The site on this Rhodococcus PE family protein posed a problem of shape and charge: a binder had to cover a long, largely hydrophobic helical surface while accommodating the polar and charged side chains along it.

Target sequence: MVLQVDIDALRSFAKALHSIASQIDQIGIASSVRMPVSGTEVASADVSGKILDAYALLGAQIGEMGGNADSSASGYEAVETAFRDQLKKYDSGVQ

Starting minibinder, 82 residues: DEELIKEIYSIAEEVKKEGEKLLKKKDVDKEFVEALMKAMKILVDELEKAKKSDMSEKVKEIILEAILVLLKQIYSVLKELS

Modelled complex:
Amino acid sequence: MVLQVDIDALRSFAKALHSIASQIDQIGIASSVRMPVSGTEVASADVSGKILDAYALLGAQIGEMGGNADSSASGYEAVETAFRDQLKKYDSGVQ
Amino acid sequence: DEELIKEIYSIAEEVKKEGEKLLKKKDVDKEFVEALMKAMKILVDELEKAKKSDMSEKVKEIILEAILVLLKQIYSVLKELS
């Protein structure tokens, strides 16, 4: 069983991850507008996309854990399992 | 949890070192490097919040493991920019 403080912590952390993704997305857009054909600019766009995907995905999974904790124990466990599987992929160097 | 916290601080220090090194290079997107270092600082703040929270140890572990993996992602990206 998940406590209310646990729900609040999961949701707060998910917000922090989405905030990071938003900040990086804004920087990536600004860079591509100024120097769209630069080799350095293309490399930055590629790696910013990888960061955005990781932070958005984990943020969504953690937010869903917070959302499911009130309403569905099986929903919470399914999302936690997907989250743990995703962490293993990142730790193994598969991204 | 103490092992995770030590690892998080260790990788955060490596991110700081690599980011500061990159900011001195002339062929680097400095705004992007600064955004990655800001993301690191936000994740360290989340670590400090987790250390003080009354959340269950299970949820604390979830948050700390995510912080560690996401900091490793930042470090990997900084190394690619090197």

All structures and outcomes here were computed, and no affinity was measured. Throughout, mutated residues belong to the binder and their contact partners to the target.

## Design 1

Histidine went in place of Glu31, which paired with Arg34, and tyrosines in place of Leu36, which grazed Ile24 and Ile51, and Val77, which touched Val47 and Ile51. The binder was predicted to engage the target about as tightly as the running best, the starting design. His31, Tyr36 and Tyr77 hydrogen-bonded to Arg34, Ser48 and Ser44, respectively, perhaps only offsetting the lost salt bridge.

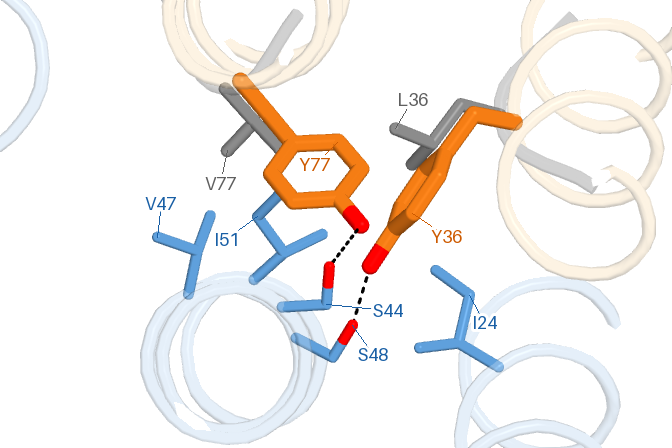
Tyrosines in place of Leu36 and Val77 near target Ile24, Ser44 and Ser48, with old side chains gray, new ones orange and target residues blue. In every panel, a dashed line is a polar contact in that particular model; the description keeps to bonds found in a majority of the models.

## Design 2

Glutamate went in place of Phe32, lysine in place of Glu65 and valine in place of Ile74. Phe32 had covered Ile27, Ser44, Val47 and Ser48, Glu65 had paired with Arg84, and Ile74 had touched Tyr55. Against the running best, the prediction was a poorer binder. Glu32 hydrogen-bonded to Ser31, but the Arg84 pairing vanished. Putting charge against hydrophobic Ile27 probably also hurt.

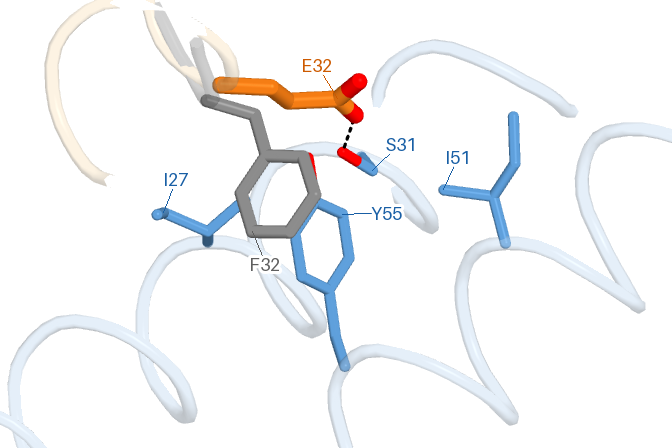
Glutamate in place of Phe32 near target Ile27, Ser31 and Tyr55, with the old binder overlaid.

## Design 3

Alanine went in place of Leu70, which contacted Leu17, Ala54, Tyr55 and Leu58, and methionine in place of Glu80, which skimmed Val47 and Lys50. The modelled interaction roughly kept the strength of the running best. Neither new residue held a contact, leaving this tolerance unexplained.

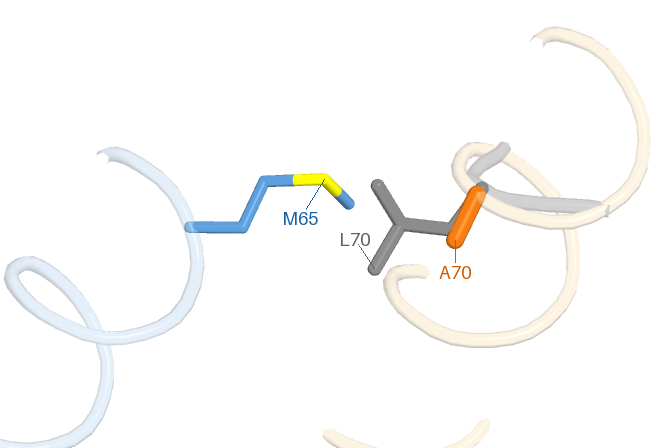
Alanine in place of Leu70, with target Met65 and the old binder overlaid.

## Design 4

Glutamines went in place of Glu65, Arg84's partner, and Ala66, which sat against Phe13 and Phe83. Together they lowered predicted affinity. The salt bridge disappeared, Gln66 met Phe13 and Met65, and the binder shifted, suggesting that a larger polar residue fitted poorly there.

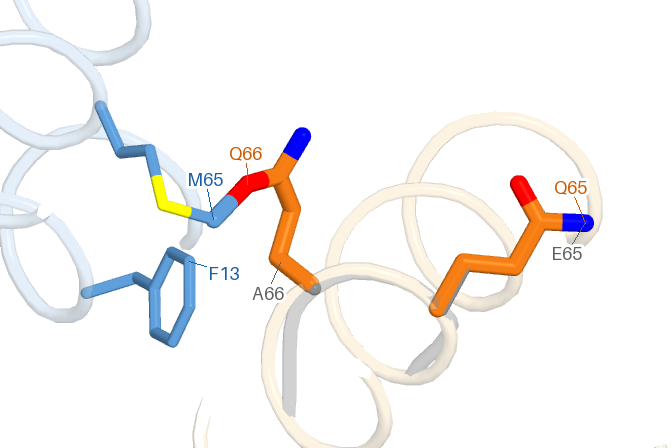
Glutamines in place of Glu65 and Ala66 near target Phe13 and Met65, with the old binder overlaid.

## Design 5

Leucine went in place of Ile62, which touched Met65, Glu80 and Phe83, with histidine in place of Ala66 and aspartate in place of Ile67, both neighbors of Phe13. The binder was predicted to engage less tightly than the running best. His66 reached more residues, but Asp67 nearly lost Phe13. Polar groups probably suited this aromatic patch poorly.

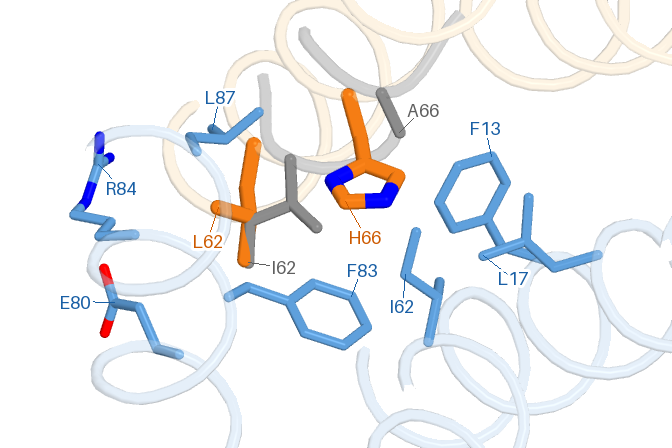
Leucine and histidine in place of Ile62 and Ala66 near target Phe13, Phe83 and Arg84.

## Design 6

Proline went in place of Ser56, which hydrogen-bonded to Asp6, glycine in place of Glu65, Arg84's partner, and phenylalanine in place of Leu71, which grazed Tyr55. Against the running best, these mutations were predicted to leave a far poorer binder. Pro56 touched Asp6 without hydrogen bonding, while Gly65 lost the salt bridge and may have loosened its helix.

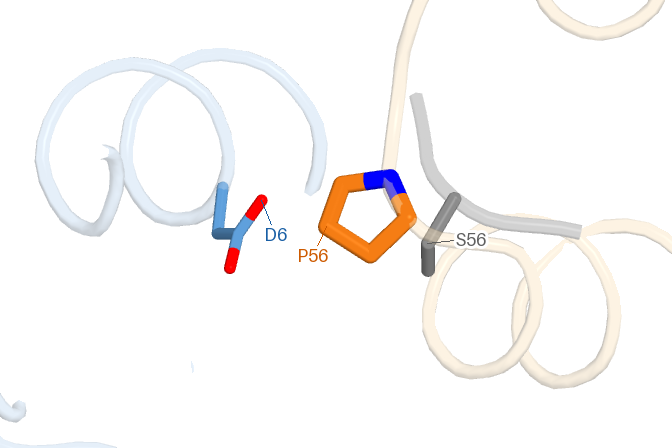
Proline in place of Ser56 beside target Asp6.

## Design 7

Asparagine went in place of Gln73, which brushed Ile51, Tyr90 and Gln95, and valine in place of Ile74, which rested on Tyr55. The computed interaction stayed about as strong as that of the running best. Both replacements made only glancing contacts, suggesting that Ile74's packing was dispensable.

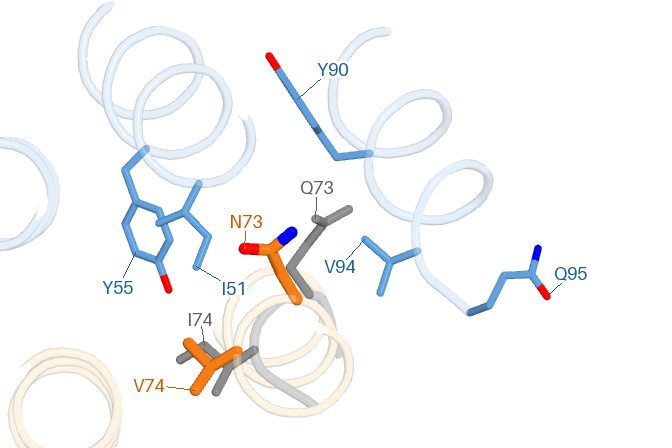
Asparagine and valine in place of Gln73 and Ile74 near target Ile51 and Tyr55.

## Design 8

Asparagine went in place of Lys38, which lay against Gln23, lysine in place of Leu68, which lacked a steady partner, and leucine in place of the loosely engaged Gln73. This raised predicted affinity, and the design became the running best. Asn38 hydrogen-bonded to Gln23, Leu73 settled against Ile51, and binder Glu61 took over Arg84 from Glu65. Better-matched polar and hydrophobic partners plausibly helped, though no mutation was tested alone.

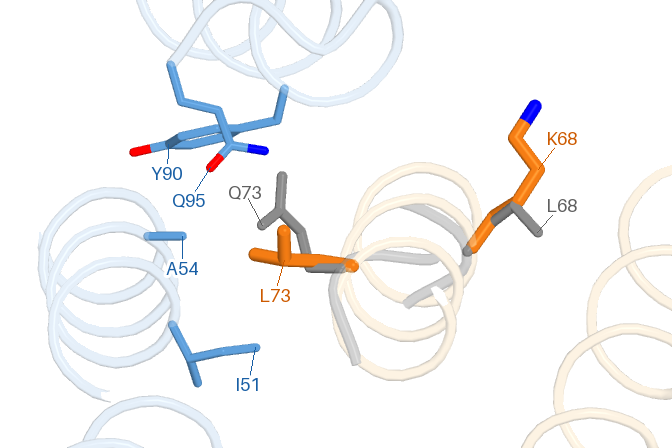
Leucine and lysine in place of Gln73 and Leu68, with target Ile51 and Tyr90.

## Design 9

Tyrosine went in place of Met55, which touched Ala9, and phenylalanine in place of Val69, which touched Leu87, Tyr90 and Asp91. The binder was predicted to engage far less tightly than the running best. The rings reached Val5 and Leu58, respectively, but binder Ile63 lost Ala9. Their bulk may have disturbed the fit.

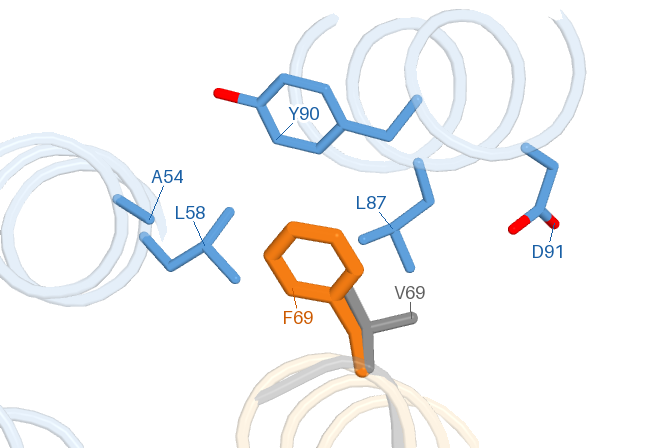
Phenylalanine in place of Val69 near target Leu58, Leu87 and Tyr90.

## Design 10

Phenylalanine went in place of Lys58, which paired with Glu80, tyrosine in place of Val59, which touched Asp6 and Leu10, and tryptophan in place of Ile74, beside Tyr55. Against the running best, a far poorer binder was predicted. It could not be placed reliably on the target, so crowding and a lost salt bridge remained conjectures.

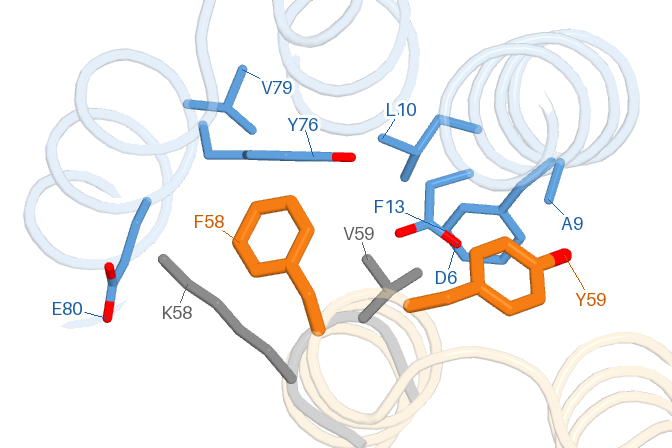
Phenylalanine and tyrosine in place of Lys58 and Val59, with target Asp6, Leu10 and Glu80.

## Design 11

Glutamate went in place of Lys49, which grazed Ser12, and lysine in place of Glu65, which now only brushed Leu87. The modelled interaction lost strength against the running best. Glu49 held no contact, and Lys65 lay near the positive Arg84, suggesting repulsion.

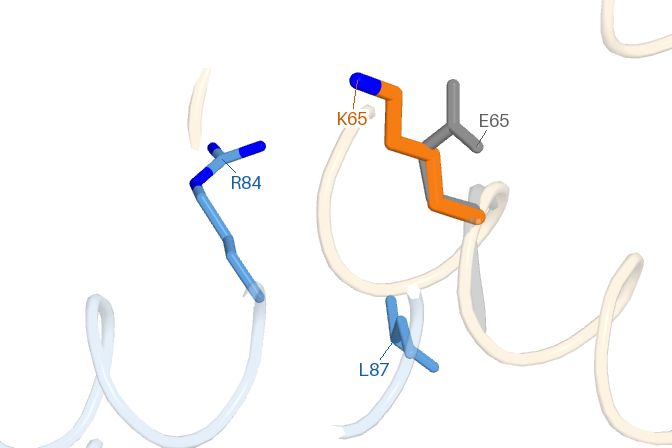
Lysine in place of Glu65 near target Arg84 and Leu87.

## Design 12

Leucine went in place of Ile62, which contacted Met65, Glu80 and Phe83, and phenylalanine in place of Leu81, which skimmed Ser44 and Val47. The pair sharply lowered predicted affinity. Leu62 now met Ile20, Gln23 and Ile24, and Phe81 grazed Met1, implying a different and less favorable placement of the binder.

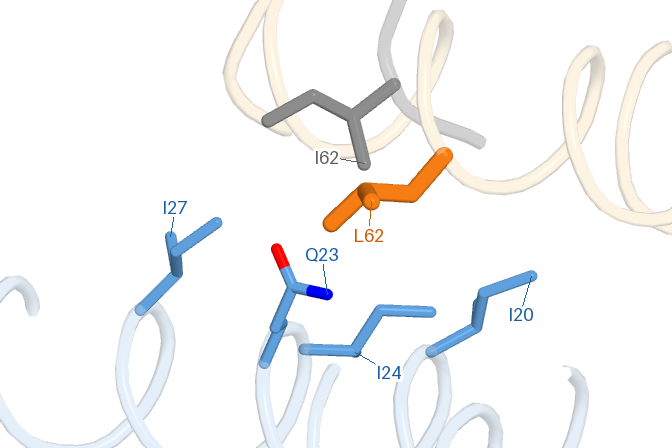
Leucine in place of Ile62 near target Ile20, Gln23 and Ile24, with the old binder overlaid.

## Design 13

Aspartate went in place of Val28, which brushed Thr40, and histidines in place of Ala66, against Phe13 and Phe83, and Lys72, Asp91's partner. The binder was expected to engage less tightly than the running best. Asp28 and His72 held no contacts, while His66 also reached target Ile62. Crowding there and the broken salt bridge were plausible costs.

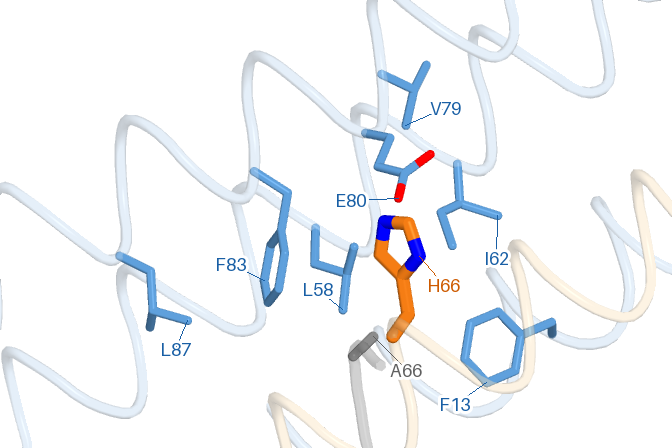
Histidine in place of Ala66 near target Phe13, Ile62 and Phe83.

## Design 14

Tyrosine went in place of Leu43, which touched Ile20 and Tyr55, and tryptophans in place of Met55, on Ala9, and Ile63, on Ala9 and Phe13. Against the running best, they were predicted to leave a much poorer binder. Those contacts survived and Tyr43 hydrogen-bonded to Tyr55, but binder Asn38 lost its bond to Gln23. The large rings may have strained the surrounding fit.

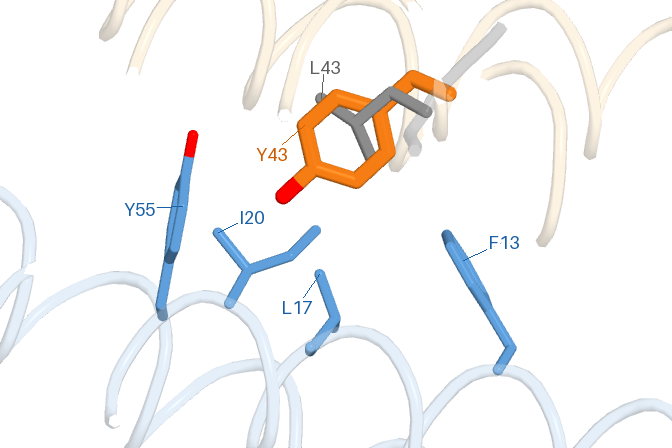
Tyrosine in place of Leu43 near target Phe13, Ile20 and Tyr55.

## Design 15

Threonine went in place of Asp27, which had a backbone hydrogen bond with Thr40, asparagine in place of Lys58, Glu80's partner, and phenylalanine in place of Val69, on Leu87, Tyr90 and Asp91. The computed interaction weakened against the running best. Thr27 lost contact, Asn58 hydrogen-bonded to Glu80 and Arg84, and Phe69 again reached Leu58. Bulk or the missing charge pair could have been responsible.

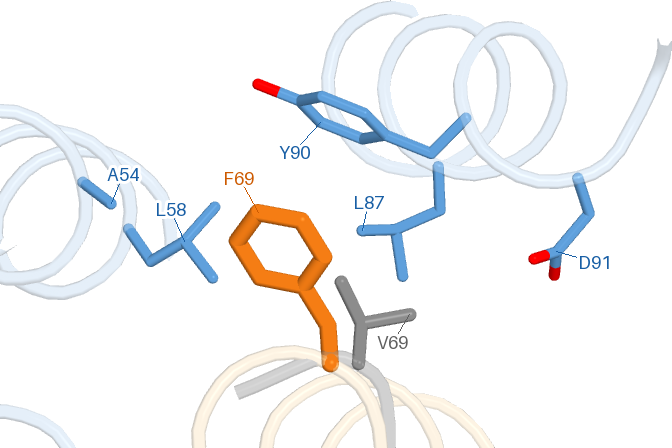
Phenylalanine in place of Val69 near target Leu58, Tyr90 and Asp91.

## Design 16

Aspartate went in place of Val28 and threonine in place of Ala35, which had lightly touched Thr40 and Ile27, respectively. This raised predicted affinity, and both mutations were carried forward. Thr35 nestled against Gln23, Ile24 and Ile27. Asp28 sat near the like-charged Glu41, making the added packing the likelier, though unproven, explanation.

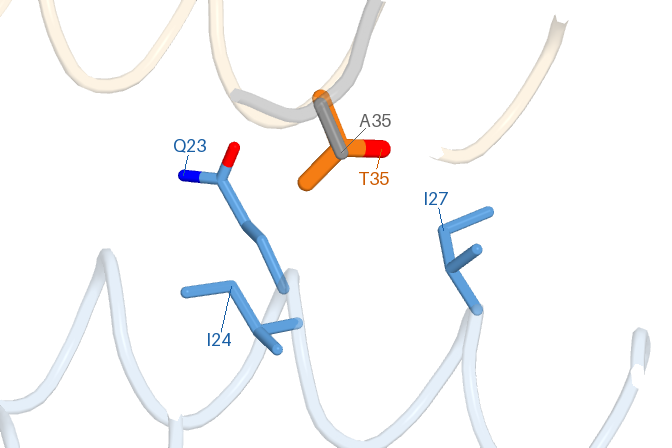
Threonine in place of Ala35 near target Gln23, Ile24 and Ile27.

## Design 17

Asparagine went in place of Ala66, against Phe13 and Phe83, and methionine in place of Glu80, which grazed Val47. The binder was predicted to engage far less tightly than the running best. Met80 found no partner, and Asn66 traded Phe83 for Leu87, again suggesting a poor home for a larger polar group.

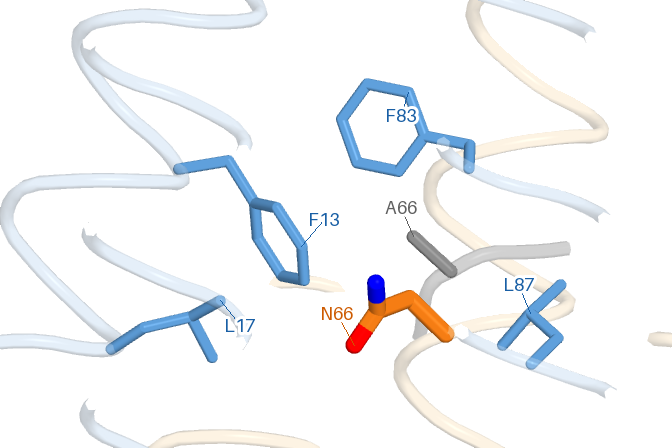
Asparagine in place of Ala66 near target Phe13, Phe83 and Leu87.

## What the predictions favored

Design 16 was the overall best, predicted to bind far better than the start. It carried Asp28, Thr35, Asn38, Lys68 and Leu73.

Final sequence: DEELIKEIYSIAEEVKKEGEKLLKKKDDDKEFVETLMNAMKILVDELEKAKKSDMSEKVKEIILEAIKVLLKLIYSVLKELS

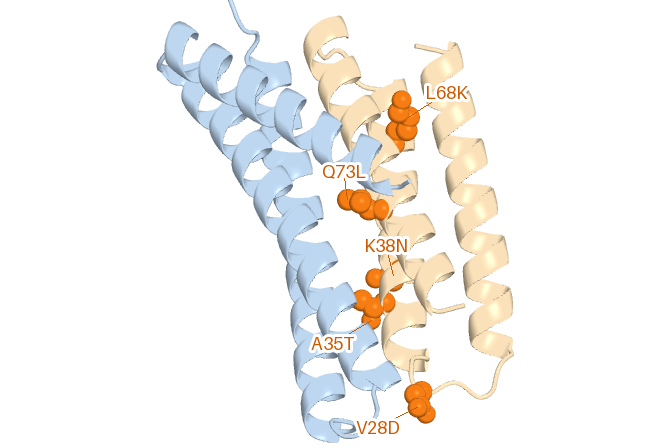
The final complex, with the target pale blue, the binder pale orange and mutated side chains as orange spheres.

The predictions favored a closely fitted hydrophobic face: binder Phe32 on target Ile27 and Ile51, Leu43 on Ile20 and Tyr55, Ile62 on Met65 and Phe83, Ile63, Ala66 and Ile67 around Phe13, and Val69 on Leu87 and Tyr90. Polar contacts bordered it, joining binder Asn38 to Gln23, Ser56 to Asp6, Lys58 to Glu80, Glu61 to Arg84 and Lys72 to Asp91. Predicted gains accompanied modest side chains at loosely packed binder positions, namely Thr35 and Leu73, which ended up against target Tyr90. Smaller residues were tolerated at positions 70 and 74.

On the binder, the predictions disfavored larger polar residues at 66, acids at 32 or 67, lysine at 65, proline at 56, leucine at 62, and aromatic bulk at 43, 55, 58, 59, 63 or 69. Because mutations always came in groups, each single-position preference remained an inference.